# Shaping a minibinder against a Bacillota nucleotide kinase

The target is a nucleotide kinase from Bacillota, or possibly one domain of it. Its site spans helices and loops, mixing aromatic and aliphatic side chains with charges of both signs.

Target sequence: MKKLVIINGTMGVGKSTIVSNLYKQLENSVWLDGDWCWLMNPWNITEENKTMVMNNIHYILNQYLENSMFEYIFFTWVIHRESIFDEIVAGINRHDYKIVKITLTCSEEELIHRMQQDRRSEKEIENSLNRLGFYKTMNTQKLNTDGKDVGETVKALLKMIADER

Starting binder, 73 residues with three helices: RHEKYANSDDEAVQDLKKLAESSFRFMGGTKEVLKELLKNIKSSVRSLKKEGVMKDVDPDEFAEEFEEVFGSN

Co-folded model of the target and the binder:
């Protein structure tokens, strides 16, 4: 049965790096990043554009789920409020798939360290720290990334995905 | 100013913040990207206000707060 794997997490947790490595480890997989759907000029958030972006996300995910090549469909986005998961799922036209929701987490200390290495300001770091607890309480499976490099995180994700039946 | 919007319970405010933050970093996080994005943030706030969604938000204040958070040099 096909799996739609939705991975979120606060800014700075390493989501894109991890998933760019993860999908290459699974044969018959494909990846969509919600941020790709906002590459427009000018960048402008209107109700029309928000509606279009969500419709495009739904269309692409439905195309991936329909295509017989793919067994694993990855979707990454910051997903800063829980109702966004429901909005994504509500536009899927199929019921013959498994949804796997995974939130990447880390300790406050680890988030500070990663964002400082990425040369982010103290204000940006504080902003991400304020949201970290919110992500930990979401109705998702959690993967703590403390002490893990990218390869170790990918291996842990592969196990979580394989255990989902 | 960043205090005013940082912990807002308004979904439209948080959605705009998160989309702008994510887009800024995805587009490379440069000063050039920030300059363009600040214009577009103001435009976005004005559009959302016309629809009754962000009625208590000042476009200039919102953009200034975003710049304070993401304008490192």
């Amino acid at each position: 049965m096909k799996k739609l794997v939705i991975i979120n997490g606060t800014m700075g947790v390493g989501k894109s790096t991890i998933v760019s490595n993860l999908y290459k480890q699974l044969e018959n997989s494909v990846w969509l990043d919600g941020d790709w759907c906002w590459l427009m000029n000018p960048w402008n958030i209107t109700e029309e554009n928000k509606t279009m972006v969500m419709n495009n996300i739904h269309y692409i995910l439905n195309q991936y789920l329909e295509n017989s090549m793919f067994e694993y469909i990855f979707f990454t986005w910051v997903i800063h409020r829980e109702s966004i998961f429901d909005e994504i799922v509500a536009g899927i036209n199929r019921h013959d798939y498994k949804i796997v929701k995974i939130t990447l987490t880390c300790s406050e200390e680890e988030l500070i360290h990663r964002m400082q290495q990425d040369r982010r300001s103290e204000k940006e770091i504080e902003n991400s720290l304020n949201r970290l607890g919110f992500y930990k309480t979401m109705n998702t499976q959690k993967l703590n990334t403390d002490g893990k490099d990218v390869g170790e995180t990918v291996k842990a994700l592969l196990k979580m995905i394989a255990d989902e039946r | 100013r960043h205090e005013k919007y940082a912990n807002s319970d308004d979904e439209a405010v948080q959605d705009l913040k998160k989309l702008a933050e994510s887009s800024f970093r995805f587009m490379g996080g440069t000063k050039e990207v920030l300059k363009e994005l600040l214009k577009n943030i103001k435009s976005s706030v004005r559009s959302l206000k016309k629809e009754g969604v962000m009625k208590d938000v000042d476009p200039d204040e919102f953009a200034e707060e975003f710049e304070e958070v993401f304008g490192s040099n």

All structures and binding outcomes here are computed, and none has been measured. Each step makes one change to the baseline, the best design so far.

## Step 1: S44I

Binder S44, on helix 2, hydrogen-bonds to target N44 and to the backbone of target I45, which it also rests against. What is S44I likely to do to binding?

Result: Likely diminish it, so serine stays. The variant has no reliable pose, but isoleucine lacks a hydroxyl and adds bulk, either of which could hurt.

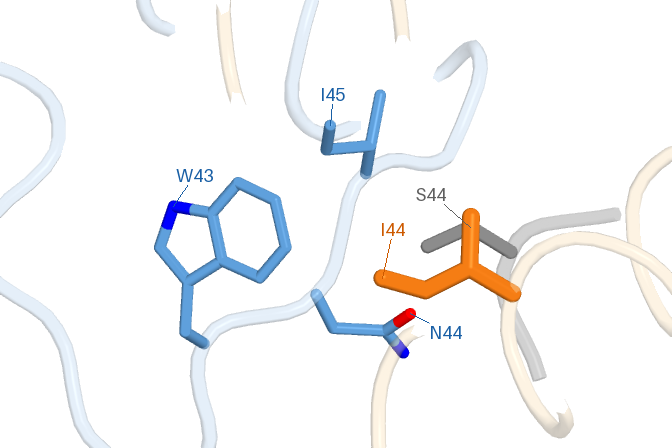
S44I beside target W43, N44 and I45, with the old side chain gray, the new one orange and target residues blue. Each close-up shows one of several predicted models, with close polar atoms joined by dashes; the text follows the consensus of the predictions, so the two can differ.

## Step 2: S44F

This change replaces the same hydrogen-bonding serine with an aromatic residue. Does S44F reduce predicted affinity?

Result: Yes, it reduces it, and the baseline stands. The pose is uncertain, though a ring may crowd the target loop.

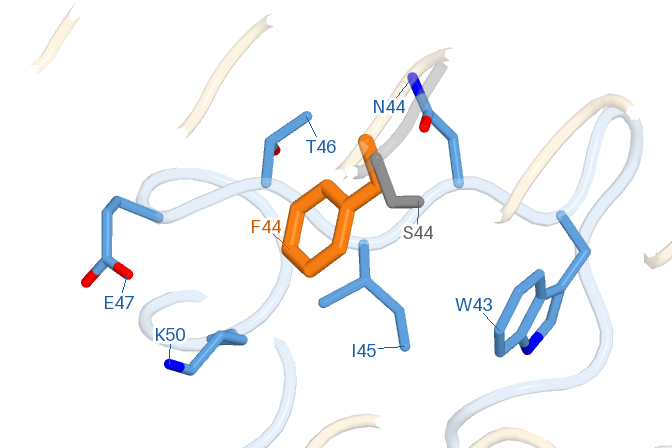
S44F laid onto the earlier design's pose, with target W43, N44, I45, T46, E47 and K50.

## Step 3: L37A

Binder L37, on helix 2, lies against target W43. Would L37A be expected to mature affinity?

Result: No, predicted affinity stays about flat, and leucine is retained. No dependable pose emerges, but the tie suggests that leucine's contact contributes little.

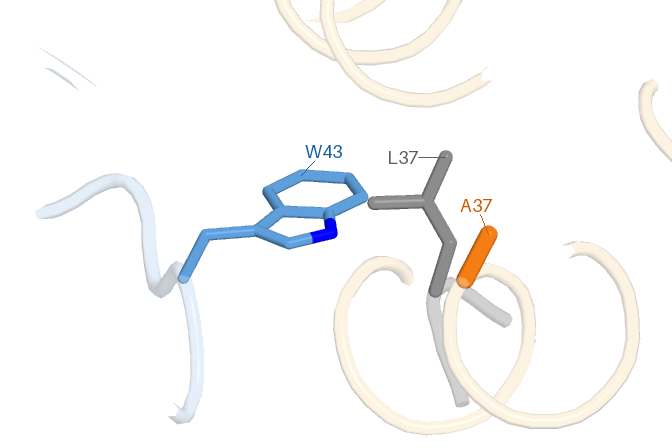
L37A with target W43.

## Step 4: A6V

Binder A6 sits in a loop and only grazes target N127. What is A6V likely to do to binding?

Result: Likely nothing, so alanine remains. Valine cannot be placed with confidence; perhaps this position is too peripheral for two more carbons to matter.

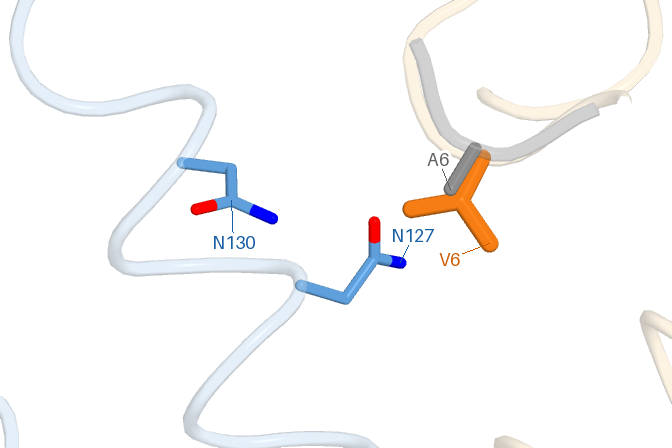
A6V with target N127 and N130.

## Step 5: S43R

Binder S43, on helix 2, just reaches target N44. Does S43R reduce predicted affinity?

Result: No, it raises it, and S43R enters the baseline. Arginine lies against target P42 and N44, so its reach probably helps. Elsewhere, binder D15 gains a salt bridge to target K50, while binder L48 and V69 meet target I45 and K123, respectively. Binder N40 loses its hydrogen bond to the backbone of target W43.

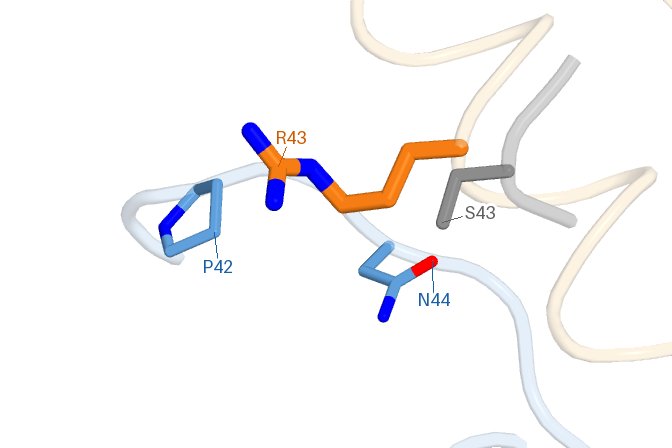
S43R with target P42 and N44.

## Step 6: E11K

Binder E11, on helix 1, touches target R81 and forms a salt bridge with it. Would E11K be expected to mature affinity?

Result: No, it erodes predicted affinity and is dropped. Lysine still touches target R81, but two positive charges now sit together, probably turning attraction into repulsion.

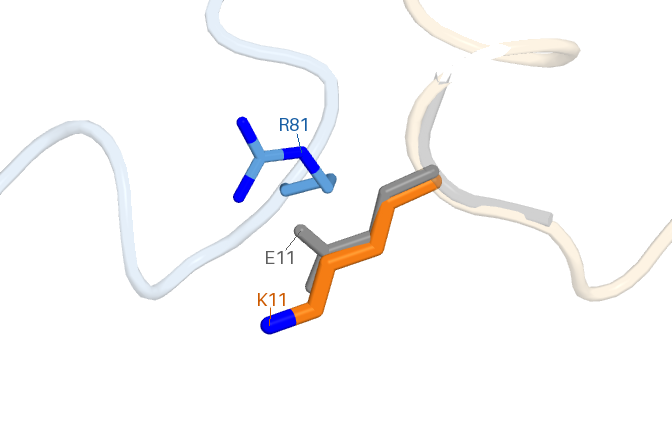
E11K with target R81.

## Step 7: V69K

Binder V69, on helix 3, nestles against target K123 and E124, and its backbone hydrogen-bonds to target S121. What is V69K likely to do to binding?

Result: Likely diminish it, so valine stays. The geometry is uncertain, but a long, charged side chain may fit poorly where compact, nonpolar valine sits.

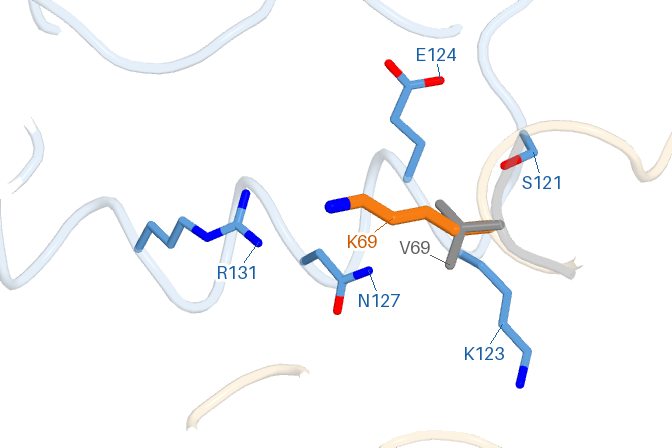
V69K with target S121, K123, E124, N127 and R131.

## Step 8: F70R

Binder F70, also on helix 3, rests against target E124. Does F70R reduce predicted affinity?

Result: Yes, it reduces it, and phenylalanine remains. Arginine forms a salt bridge with target E124, while binder D15 loses its bridge to target K50. The new charge pair apparently cannot replace the ring's packing.

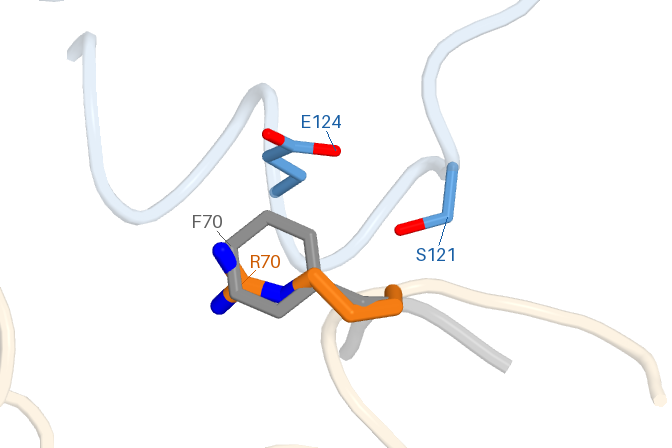
F70R with target S121 and E124.

## Step 9: D15E

Binder D15, on helix 1, forms salt bridges with target K50 and R81 and hydrogen-bonds to target H80. Would D15E be expected to mature affinity?

Result: No, it erodes predicted affinity and is set aside. There is no trustworthy pose. Since the charge is unchanged, the extra carbon may move the carboxylate out of line with its partners.

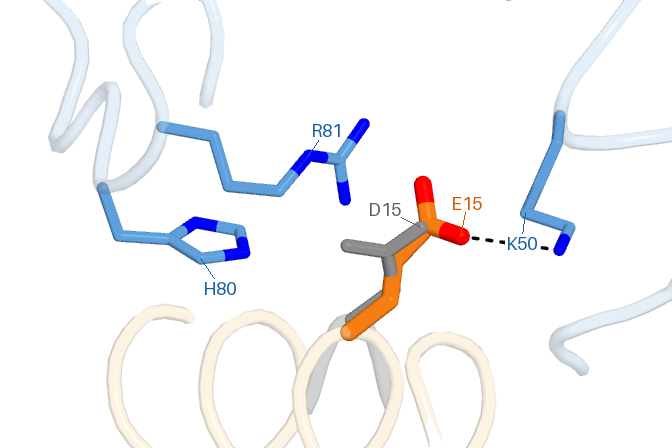
D15E with target K50, H80 and R81.

## Step 10: F70P

Proline now replaces the binder phenylalanine that lies against target E124. What is F70P likely to do to binding?

Result: Likely diminish it greatly, so the baseline holds. The variant cannot be placed reliably. Proline removes both the aromatic ring and a backbone hydrogen-bond donor, and may distort helix 3.

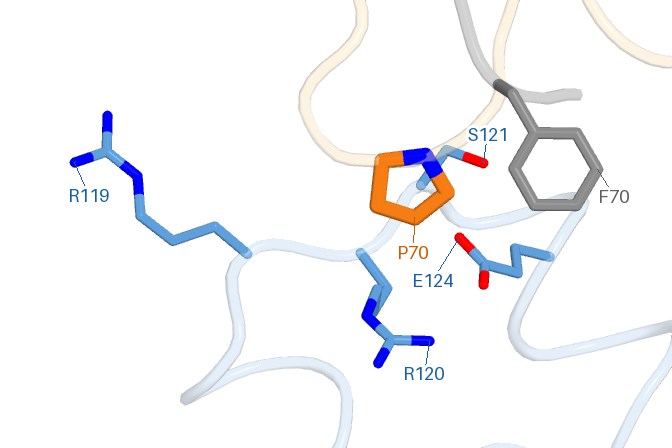
F70P laid onto the earlier design's pose, with target R119, R120, S121 and E124.

## Step 11: V69H

Binder V69 still contacts target S121, K123 and E124. Does V69H reduce predicted affinity?

Result: Yes, it reduces it, and valine is kept. This pose is also doubtful, but histidine and lysine together suggest that larger, more polar side chains suit the position poorly.

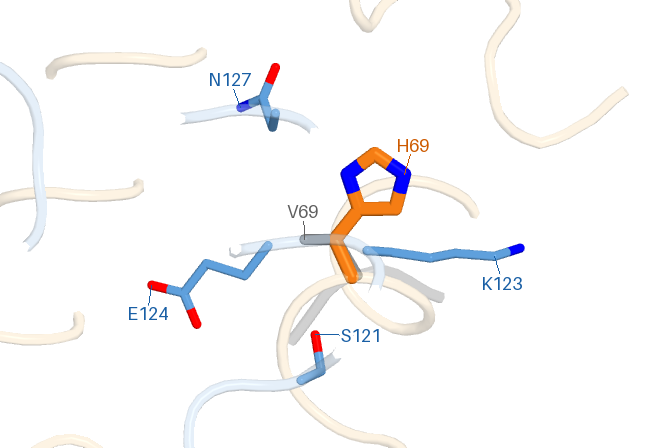
V69H with target S121, K123, E124 and N127.

## Step 12: S23H

Binder S23, on helix 1, touches target W43 and hydrogen-bonds to it. Would S23H be expected to mature affinity?

Result: Yes, predicted affinity rises sharply, and S23H joins the baseline. Histidine touches target W43 without the hydrogen bond, and binder E21 gains a hydrogen bond to target N127. A ring may offer tryptophan a broader surface, though the contacts do not fully explain so large a gain.

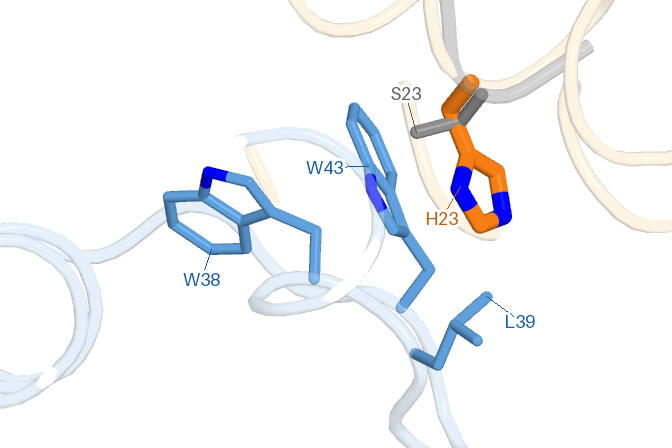
S23H with target W38, L39 and W43.

## Step 13: K18F

Binder K18, on helix 1, lies against target H80 and the positively charged R131. What is K18F likely to do to binding?

Result: Likely enhance it, and K18F is carried forward. Phenylalanine keeps both contacts and adds target V78, while binder V69 reaches target N127. Relief of charge repulsion and added nonpolar packing may both contribute.

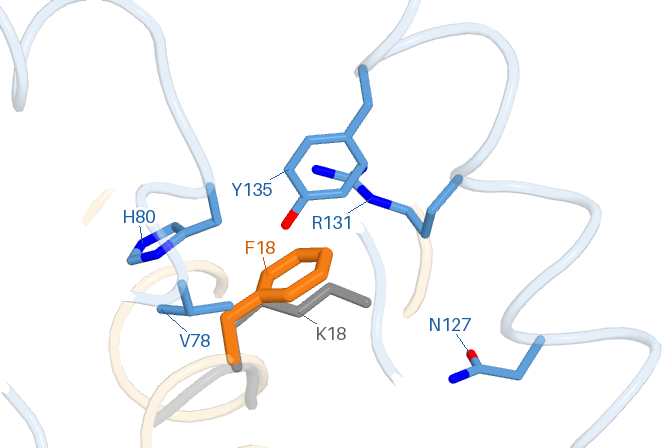
K18F with target V78, H80, N127, R131 and Y135.

## Step 14: S44N

Binder S44 still hydrogen-bonds to target N44 and the backbone of target I45. Does S44N, which substitutes another polar side chain, reduce predicted affinity?

Result: Yes, by a wide margin, so serine stays. Asparagine touches both residues and keeps the backbone bond, but loses the bond to target N44. Binder R43 loses contact with target N44, and binder L48 with target I45 and T46, although binder F18 gains target Y135. All three replacements tried here exceed serine in size, suggesting that helix 2 needs a small residue to sit close.

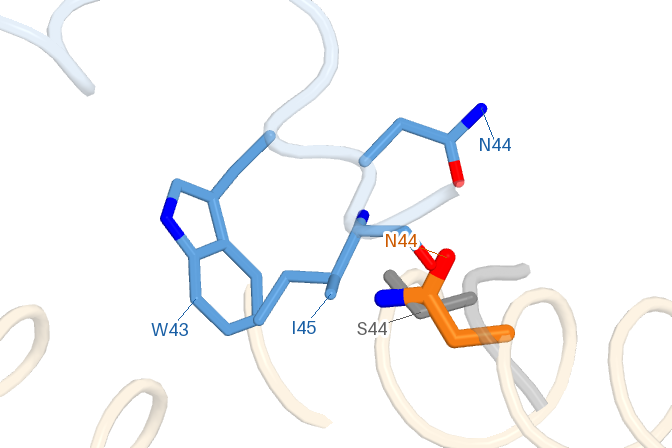
S44N with target W43, N44 and I45.

## Step 15: L37M

Binder L37 continues to lean on target W43. Would L37M be expected to mature affinity?

Result: No, predicted affinity barely moves, and leucine remains. Methionine also touches target W43. Binder F18 gains contact with target Y135, while binder D15 loses packing against target K50. As with alanine, the position appears tolerant.

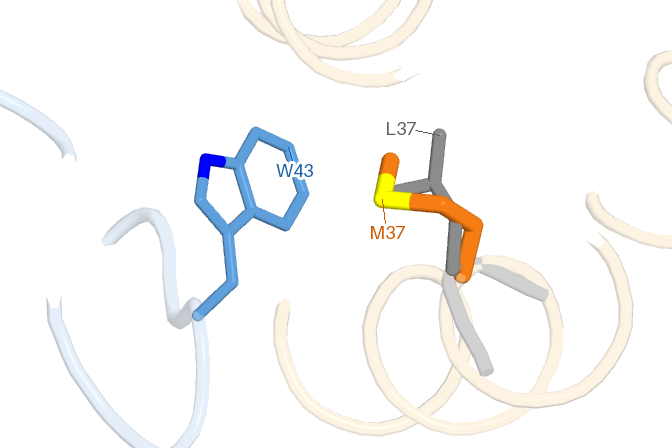
L37M with target W43.

## Step 16: K17W

Binder K17, on helix 1, only brushes target N127 in the baseline. What is K17W likely to do to binding?

Result: Likely enhance it, and K17W enters the baseline. Tryptophan merely skims target N127 and R131, so its own contacts explain little. The benefit may be indirect: the backbone of binder A6 now hydrogen-bonds to target R131, and binder Q14 and E21 meet target R81 and M11, respectively. Binder D15 loses packing against target K50 but keeps the salt bridge.

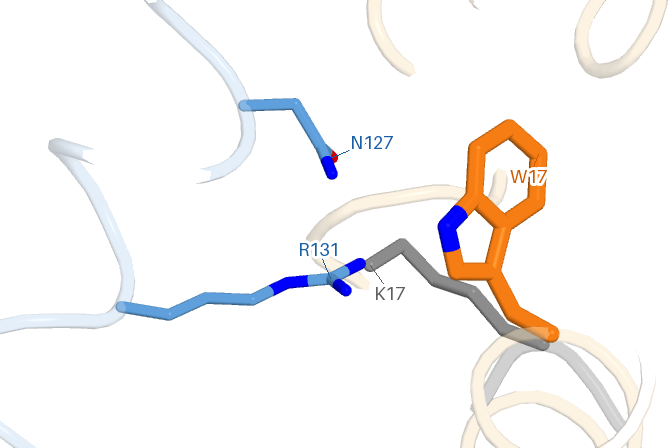
K17W with target N127 and R131.

## The best design: K17W+K18F+S23H+S43R

This variant ranks far above the start in predicted binding, and its interface is modelled with confidence.

Final sequence: RHEKYANSDDEAVQDLWFLAESHFRFMGGTKEVLKELLKNIKRSVRSLKKEGVMKDVDPDEFAEEFEEVFGSN

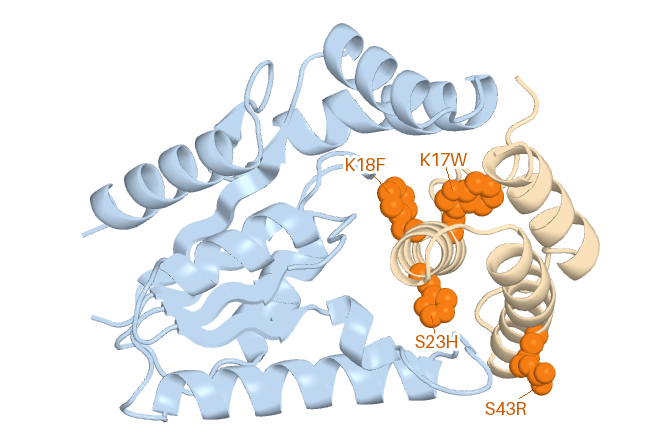
The whole final complex, with the target pale blue, the binder pale orange and side chains that differ from the start as orange spheres.

## What this target wants from a binder

On binder helix 1, the predictions favor an acid at position 11 facing target R81, and aspartate at 15 among target K50, H80 and R81. They also favor rings: phenylalanine at 18 against target H80 and R131, histidine at 23 against target W43, and tryptophan at the edge at 17. Binder L19 and F26 add nonpolar contact around target W38 and W36, though neither is varied here.

On helix 2, they favor a long arginine at 43 reaching target P42 and N44, next to a small serine at 44 bonding to target N44 and I45. Binder position 37 is forgiving. On helix 3, they prefer valine at 69 and phenylalanine at 70 against target E124, despite the charged surroundings.

The predictions argue against larger residues at binder position 44, a longer acid at 15, lysine at 11, 17 or 18, larger polar residues at 69, and proline or arginine at 70, even though that arginine offers a salt bridge.